The target is a putative phage terminase small subunit of the P27 family, from Bacillales, and the binder is a 123-residue nanobody (VHH).

Target sequence: MAHEYKPKNIRKKAAKDVFYTLANELEKVNKLNDKTYLIINNFALLEQIKLDLIDDIRARGVVELFKNGSQEMMRDNKSVDKVMNTIERQRRLLAELRLTPASEREIVGMVATVEESDEFEKY

Starting nanobody: QVQLQESGGGLVQAGGSLRLSCTTSGFTSSISAMSWFRQAPGEEREFVGAIIPIIDLTDYADSVKGRFTISRDNAKNTFYLQMNSLKTEDTAVYYCAALVRSPRYPGGSEYYWGQGTQVTVSS

Here is the predicted structure of the unmutated complex.
Amino acid sequence: MAHEYKPKNIRKKAAKDVFYTLANELEKVNKLNDKTYLIINNFALLEQIKLDLIDDIRARGVVELFKNGSQEMMRDNKSVDKVMNTIERQRRLLAELRLTPASEREIVGMVATVEESDEFEKY
Amino acid sequence: QVQLQESGGGLVQAGGSLRLSCTTSGFTSSISAMSWFRQAPGEEREFVGAIIPIIDLTDYADSVKGRFTISRDNAKNTFYLQMNSLKTEDTAVYYCAALVRSPRYPGGSEYYWGQGTQVTVSS
């Protein structure tokens, strides 16, 4: 009780919710400790950063077109690539936790990324 | 080899609707963003809209907001541009363009363009 784990440097509610869900799933299987705390806090911090990057994309747009001689070129908002980087880093952290498949699916459903989902909606 | 093929163009009356398709093949990396551009004769190519599939985020030019919708069908490797309430000024060749993360250069991205499909809106 005196050493209850709490999110550190995380201000967004959605990111805190991810932290607490991870902590609860680890506690169910007696895997919540100092080592796994660092992992889930980093995972939640990445979620916060991803949300900020998504906000930037919405504010500044996805791409712009510019000319390079006769060739037209796209220039992406660099936050797009950074979002993809946060997804990959979160995938590695989640794998390190070795959650049950059910727990992992719950966390994947909470994050701000849409995987190859919803193949069941065909009405 | 990487290919993008637009289809679904044609002649339509003002106020009508048309759905364009962009079928993708040969990509070894995930598509970070799919964009639609258009170009009328004698004019510069202009941005129409884009989607970031992994976060299901869309962005549209002001001239088409509320009339055009971008969507994806992962099972068919196809992106769509649904064009409603078409106006004569929407007459153009429409191109899809894919932003793909480079597997060799972290943080680098490459753009691939389709061949275009003609949309003609008559009054």
């Amino acid at each position: 009780m005196a050493h209850e784990y709490k999110p550190k440097n995380i201000r967004k509610k959605a990111a805190k919710d991810v932290f607490y869900t991870l902590a609860n799933e680890l506690e169910k299987v007696n895997k919540l400790n100092d080592k796994t705390y660092l992992i889930i806090n980093n995972f939640a911090l990445l979620e916060q950063i991803k949300l900020d990057l998504i906000d930037d994309i919405r504010a500044r747009g996805v791409v712009e077109l510019f000319k390079n001689g006769s060739q037209e070129m796209m220039r992406d908002n660099k936050s797009v690539d950074k979002v993809m980087n946060t997804i990959e880093r979160q995938r590695r952290l989640l794998a390190e936790l070795r959650l049950t498949p059910a727990s992992e699916r719950e966390i994947v459903g909470m994050v701000a990324t849409v995987e190859e989902s919803d193949e069941f909606e065909k009405y | 080899q990487v290919q993008l093929q637009e289809s679904g163009g044609g002649l339509v009356q003002a106020g009508g609707s048309l759905r364009l398709s962009c079928t993708t093949s040969g990509f070894t990396s995930s598509i970070s963003a799919m964009s639609w551009f258009r170009q009328a004769p004698g004019e510069e190519r202009e941005f129409v809209g884009a989607i970031i599939p992994i976060i299901d985020l869309t962005d549209y030019a002001d001239s088409v907001k509320g009339r055009f919708t971008i969507s994806r069908d992962n099972a068919k490797n196809t992106f769509y541009l649904q064009m409603n309430s078409l106006k004569t000024e929407d007459t153009a060749v429409y191109y899809c363009a894919a932003l793909v993360r480079s597997p060799r250069y972290p943080g680098g991205s490459e753009y691939y363009w389709g061949q275009g499909t003609q949309v003609t809106v008559s009054s």

Numbering is sequential along each chain, with no antibody scheme. The site on the target includes helical residues I54, I57 and R58 and a helical stretch from V80 to R89, where nonpolar side chains lie among polar and charged ones. Strand residues V63 and D76 and loop residues G61, V62 and A112 to V114 complete it.

At the start, the nanobody's CDR2 makes mostly hydrophobic contacts, CDR3 reaches target M74, D76, D81 and N85, and the framework rests on target V63 and M74. Every structure here, and every gain, loss or tie, is a computational estimate rather than a measurement. Each round modifies the best design so far and is compared with it.

## Round 1: S32F and L99K

With S32F in CDR1 and L99K in CDR3, predicted binding is greatly improved. Binder S32 only grazes target V80 and M84, whereas F32 packs against D81 and M84. Binder L99 sets a nonpolar side chain against target D76; K99 forms salt bridges with D76 and D81 and contacts V80, though target K78 is close. Binder Y111 also gains a hydrogen bond to target D76.

Covering the methionine and pairing the acids plausibly both help, but their shares cannot be separated. Both substitutions are carried forward.

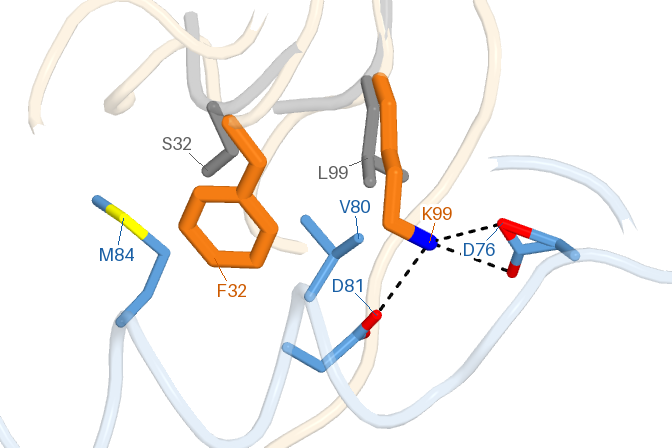
L99K and S32F beside target D76, V80, D81 and M84, with the old binder laid onto the new pose (old side chains gray, new orange, target blue). Throughout, dashed lines are the polar contacts of just the one model drawn; the text follows the consensus of the predictions, so the two can differ.

## Round 2: I31F and L57Q

The variant with I31F in CDR1 and L57Q in CDR2 underperforms in silico. Binder position 31 is peripheral with either side chain. Binder L57 lies against target I57 and R58, while glutamine hydrogen-bonds to R58 and leaves I57. The polar bond may not repay the lost hydrophobic packing, which includes binder I54 on target I87. Neither substitution is kept.

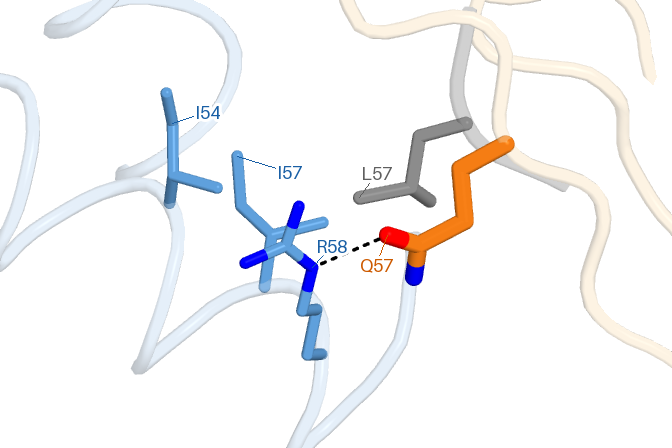
L57Q with target I54, I57 and R58.

## Round 3: I52F and S109R

Combining I52F in CDR2 with S109R in CDR3 gives a poorer predicted binder. F52 keeps the isoleucine's contacts with target I57, V62 and V80 and adds V83 and M84. R109 replaces a hydrogen bond to target D81 with salt bridges to D76 and D81, near positively charged K78. However, the nanobody shifts, and its I54 loses the backbone hydrogen bond to target V114, which may outweigh the gains. The pair is dropped.

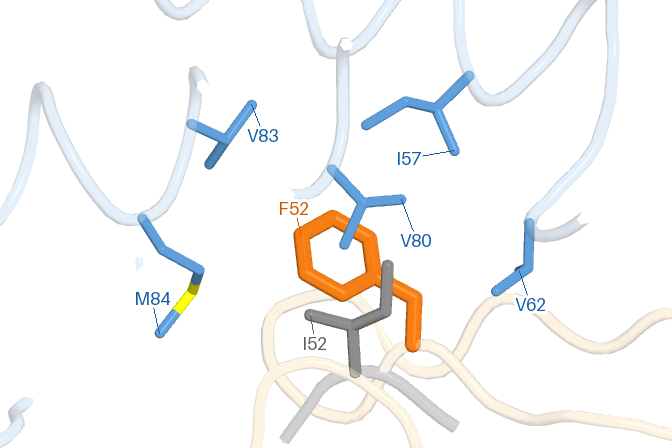
I52F among target I57, V62, V80, V83 and M84.

## Round 4: S30W and G108K

After S30W in CDR1 and G108K in CDR3, predicted binding is essentially unchanged. Where serine hardly reaches the target, W30 packs against target M84, E119 and Y123 and hydrogen-bonds to E119. K108 finds no lasting partner. Losses elsewhere, including binder I52 on target I57, may cancel the added surface. The best design so far stands.

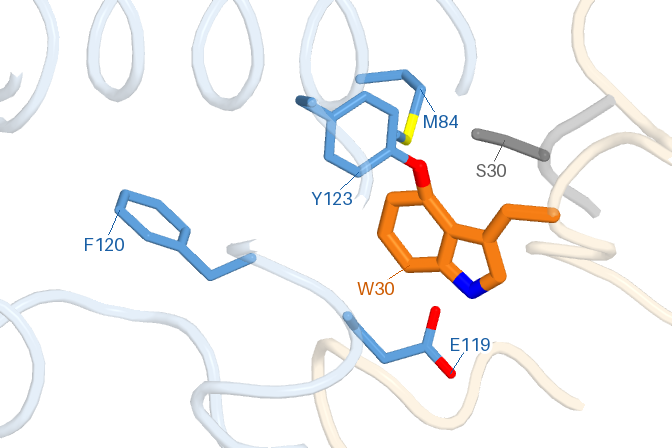
S30W with target M84, E119, F120 and Y123.

## Round 5: A50L and D59E

The CDR2 pair A50L and D59E is computed to be strongly unfavorable. Beforehand, binder A50 and D59 both touch target V62, and D59 hydrogen-bonds to its backbone. The variant cannot be placed reliably on the target, so there are no new contacts to interpret. Either longer side chain might disturb the fit against this loop, and neither is retained.

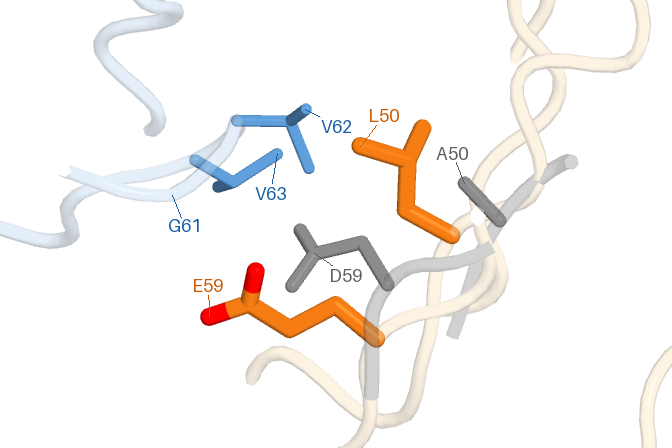
D59E and A50L with target G61, V62 and V63.

## Round 6: I31V and K99Y

I31V in CDR1 and K99Y in CDR3 reduce predicted binding. Binder position 31 again makes little contact. Y99 hydrogen-bonds to target D76, K78 and D81, but a neutral side chain cannot reproduce the lysine's salt bridges. This suggests that pairing the acids matters more than relieving repulsion from target K78. The binder keeps I31 and K99.

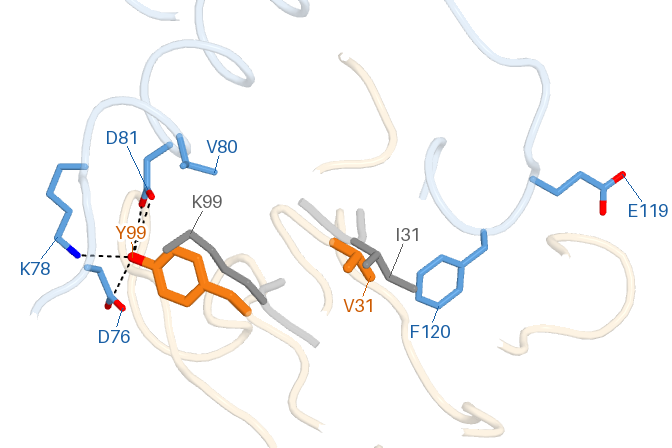
K99Y and I31V with target D76, K78, V80, D81, E119 and F120.

## Round 7: S29G and K99S

A design carrying S29G in CDR1 and K99S in CDR3 is inferior by the score. Glycine gives up only a faint contact with target Y123. S99, short and uncharged, loses the salt bridges to target D76 and D81, probably the larger cost. The nanobody moves and its framework E44 pairs with target K67, apparently without making up the difference. Both substitutions are discarded.

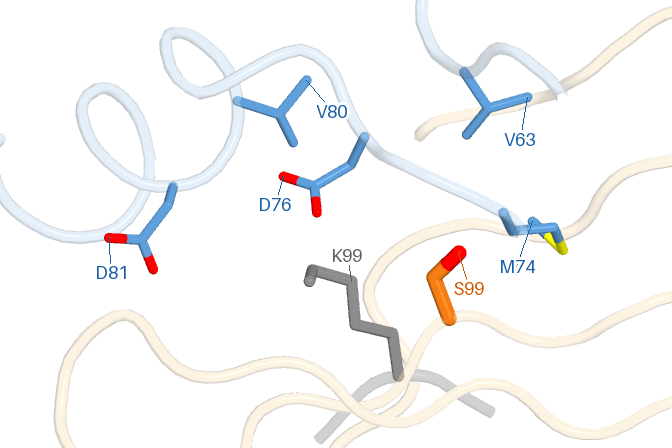
K99S with target V63, M74, D76, V80 and D81.

## Round 8: S35F and A50D

With S35F in CDR1 and A50D in CDR2, the nanobody is a far poorer predicted binder. The original serine and alanine are small residues next to target V62, and the variant yields no trustworthy model of the complex. Crowding by the ring or a charge beside the valine could be responsible. The pair is set aside.

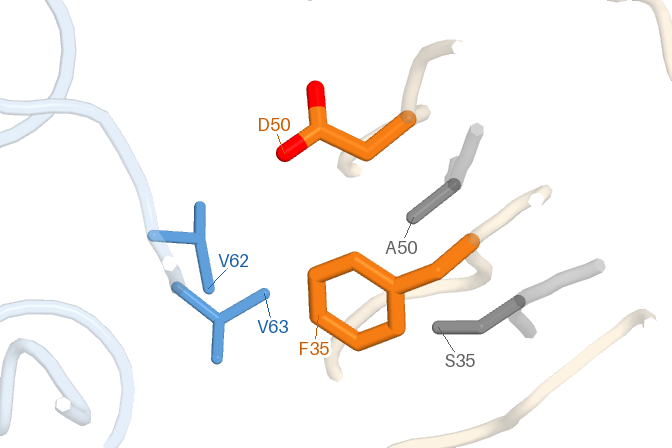
S35F and A50D with target V62 and V63.

## Round 9: A33M and G107D

The variant with A33M in CDR1 and G107D in CDR3 outperforms the best design so far in silico. Alanine scarcely reaches target V62, but M33 spans V62 and V80. Glycine only skims target D81 and N85, whereas D107 packs against N85, makes a backbone hydrogen bond with it and forms a salt bridge with target R89.

The pose adjusts, moving binder F32 off target D81 and onto V80 and V83. Fuller hydrophobic coverage and the new charge pair may both contribute, and both substitutions are carried forward.

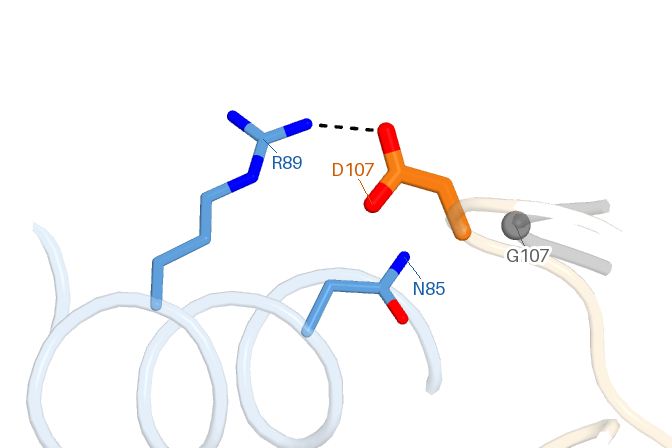
G107D with target N85 and R89.

## Round 10: P53Y and D59H

P53Y and D59H, both in CDR2, sharply reduce predicted binding. Y53, like proline, only brushes target V114, and H59 preserves the aspartate's contacts with target G61 and V62. The pose changes and binder I55 loses its backbone hydrogen bond to target R58, but the contacts hardly explain so large a drop. Proline's rigid ring may help shape CDR2. Neither substitution is adopted.

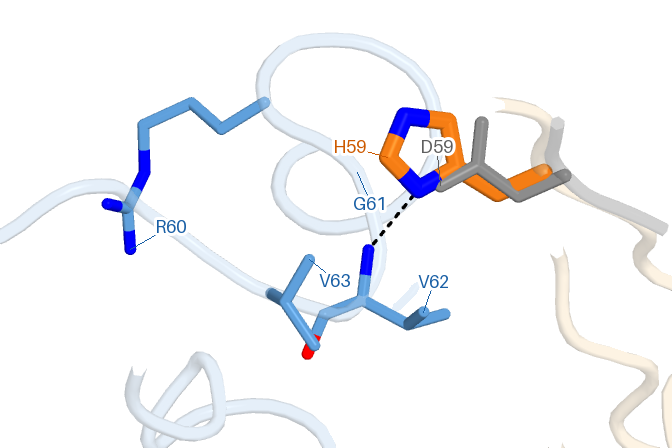
D59H with target R60, G61, V62 and V63.

## Round 11: P53M and S109R

Together, P53M in CDR2 and S109R in CDR3 are computed to be highly unfavorable. M53 remains marginal, while R109 gains a salt bridge to target D81 and a hydrogen bond to N85. As the nanobody shifts, its F32 leaves target V83, its M33 leaves target V80 and its I55 loses the bond to target R58. This again fits a structural role for proline, without isolating it. The pair is dropped.

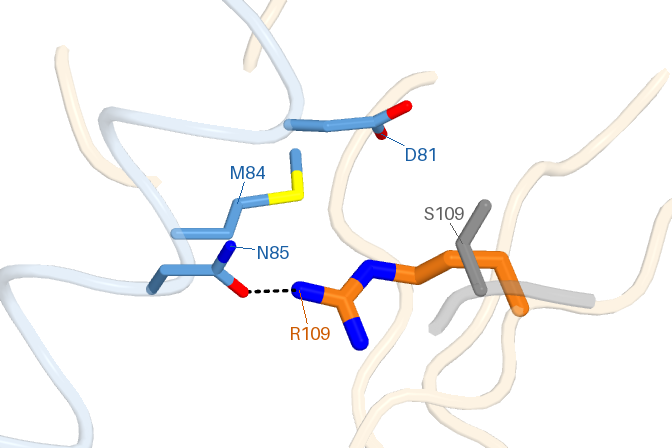
S109R with target D81, M84 and N85.

## Round 12: A50Y and G108L

Introducing A50Y in CDR2 and G108L in CDR3 makes a poorer predicted binder. Y50 packs against target V62, which alanine now only grazes, and L108 adds little. The ring may displace its neighbors: binder I52 loses target V80, binder D59 loses target G61, and binder I55 loses its bond to target R58. The binder keeps A50 and G108.

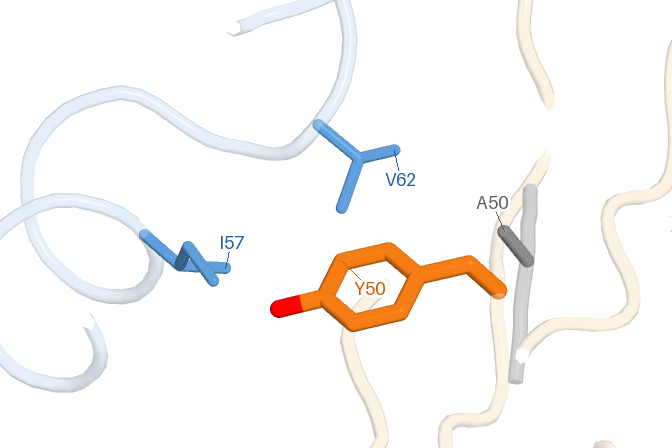
A50Y with target I57 and V62.

## Round 13: I52N and P53S

The CDR2 variant with I52N and P53S is far inferior by the score. No dependable pose emerges, so any explanation is tentative. Asparagine puts a polar group where isoleucine meets target V80, and serine frees a backbone that proline restrains. Neither goes forward.

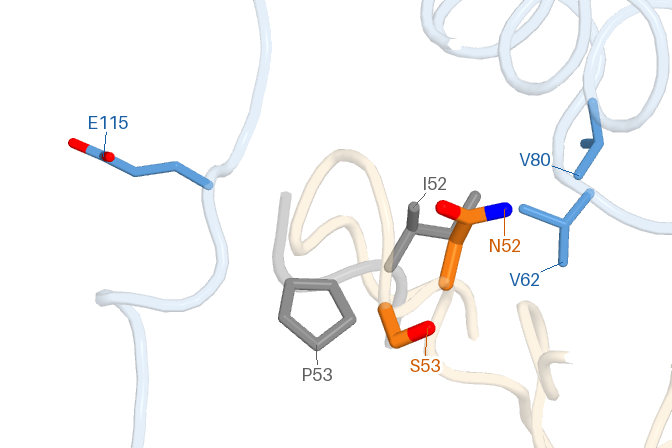
P53S and I52N with target V62, V80 and E115.

## Round 14: M33W and I52L

With M33W in CDR1 and I52L in CDR2, the design underperforms in silico. W33 keeps target V62 but trades V80 for V63, M74 and a hydrogen bond to D76. L52 keeps target V80 and adds I57 and V62. In the altered pose, binder F32 loses target V80 and V83, suggesting that wider contact does not replace packing on this helix. Both substitutions are discarded.

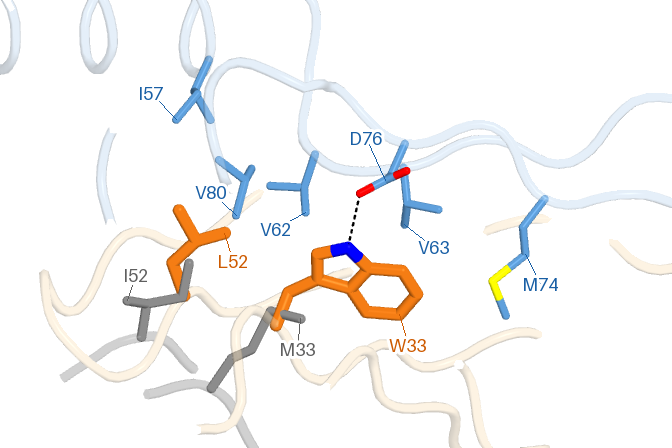
M33W and I52L with target I57, V62, V63, M74, D76 and V80.

## Round 15: S109N and Y111E

S109N and Y111E in CDR3 lower predicted binding. N109 gains a hydrogen bond to target D81, but E111 loses the tyrosine's packing and hydrogen bond with target D76, and may be repelled by that acid. The nanobody also shifts, losing some CDR1 packing on target V80 and V83. The best design so far stays in place.

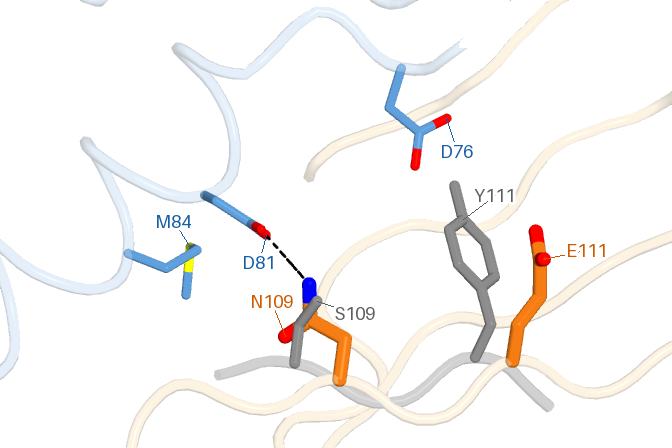
S109N and Y111E with target D76, D81 and M84.

## Round 16: F32W and M33Y

The CDR1 substitutions F32W and M33Y are computed to be unfavorable. Y33 meets target V62 and V80 as methionine does. W32 keeps target M84 but exchanges V80 and V83 for D81, and binder K99 also loses target V80 as the pose moves. The larger rings seem to fit the helix's nonpolar face less well, and they are not kept.

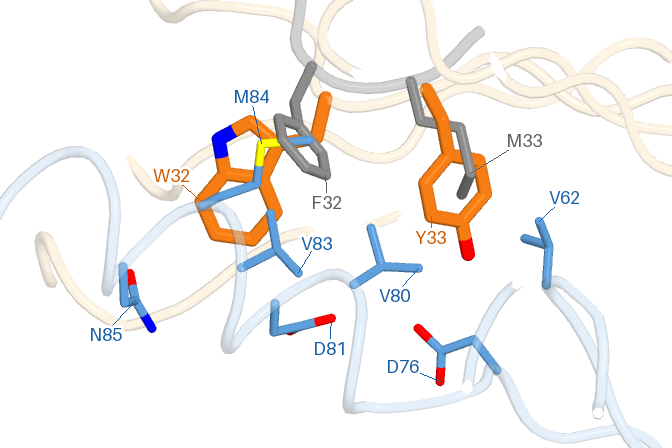
F32W and M33Y with target V62, D76, V80, D81, V83, M84 and N85.

## Round 17: F32Y and I54V

Pairing F32Y in CDR1 with I54V in CDR2 yields a poorer predicted binder. Y32 holds target M84 but loses V80 and V83, perhaps because its hydroxyl suits the valines poorly. Binder V54 keeps the backbone bond to target V114 and trades packing on T113 for M84. Binder D107 also loses its salt bridge to target R89. The pair is set aside.

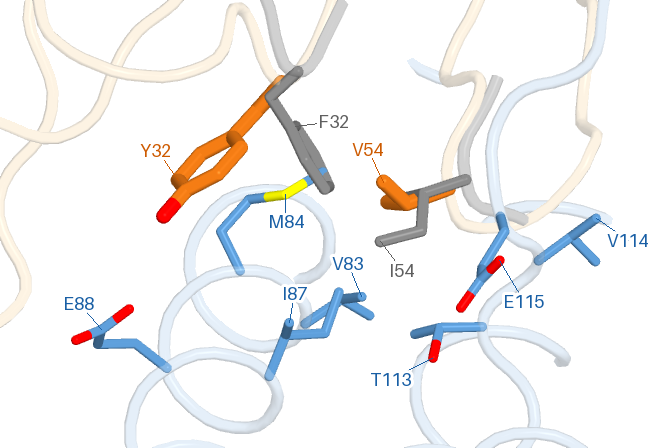
I54V and F32Y with target V83, M84, I87, E88, T113, V114 and E115.

## Round 18: F32L and I55L

The design with F32L in CDR1 and I55L in CDR2 is inferior by the score. L32 retains only target M84, apparently lacking the ring's reach to V80 and V83. In a shifted pose, binder L55 still touches target I54 and adds V83, but lacks the backbone hydrogen bond to R58. Hydrophobicity alone seems insufficient, and neither substitution is kept.

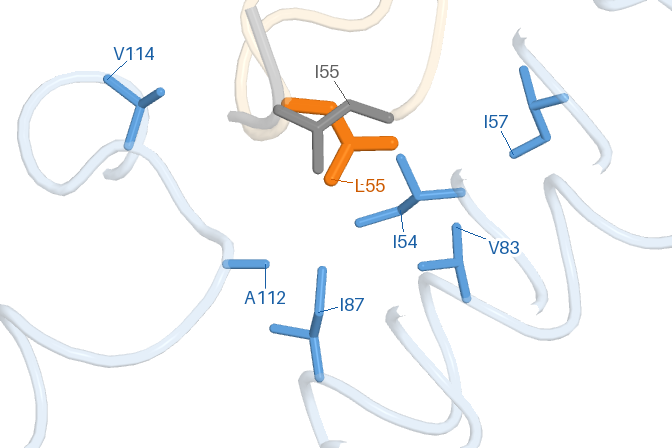
I55L with target I54, I57, V83, I87, A112 and V114.

## The resulting design

The overall best design comes from round 9 and carries S32F, A33M, L99K and G107D. It far outperforms the starting nanobody in silico, and its interface is predicted with confidence.

Final sequence: QVQLQESGGGLVQAGGSLRLSCTTSGFTSSIFMMSWFRQAPGEEREFVGAIIPIIDLTDYADSVKGRFTISRDNAKNTFYLQMNSLKTEDTAVYYCAAKVRSPRYPDGSEYYWGQGTQVTVSS

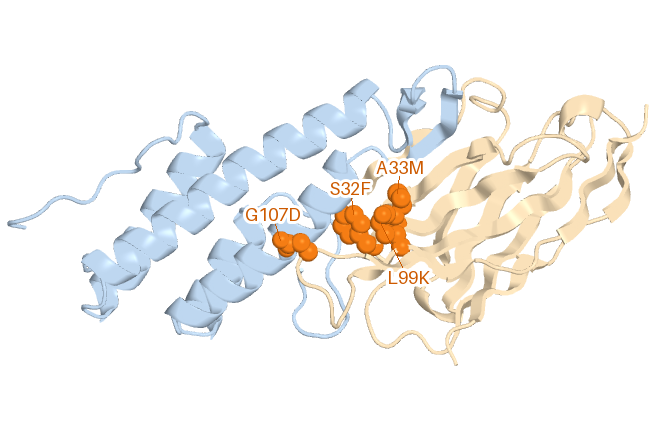
The final complex, with the target pale blue, the binder pale orange and side chains that differ from the start as orange spheres.

## What this target wants from a binder

Because substitutions come in pairs, preferences at single positions are inferences. The predictions favor closely fitted hydrophobic side chains over target V62, V80, V83 and M84, supplied by binder F32, M33 and I52. Beside that patch they favor complementary polar groups: a positive K99 between target D76 and D81, a negative D107 at target R89, and Y111 hydrogen-bonded to target D76.

They also favor the original CDR2. There, binder I54 and I55 combine nonpolar packing with backbone hydrogen bonds to target V114 and R58, binder L57 covers target I57, and binder D59 bonds to the backbone of target V62. Binder P53 makes little contact, yet every variant replacing it is a far poorer predicted binder.

The predictions argue against neutral residues at binder position 99, an acid at 111, other shapes at 32 and 52, aromatic rings at 33, and larger or charged residues at 50. Added contacts from binder positions 30 and 109 bring no computed gain in the pairs tried, where they coincide with lost packing at the center of the site.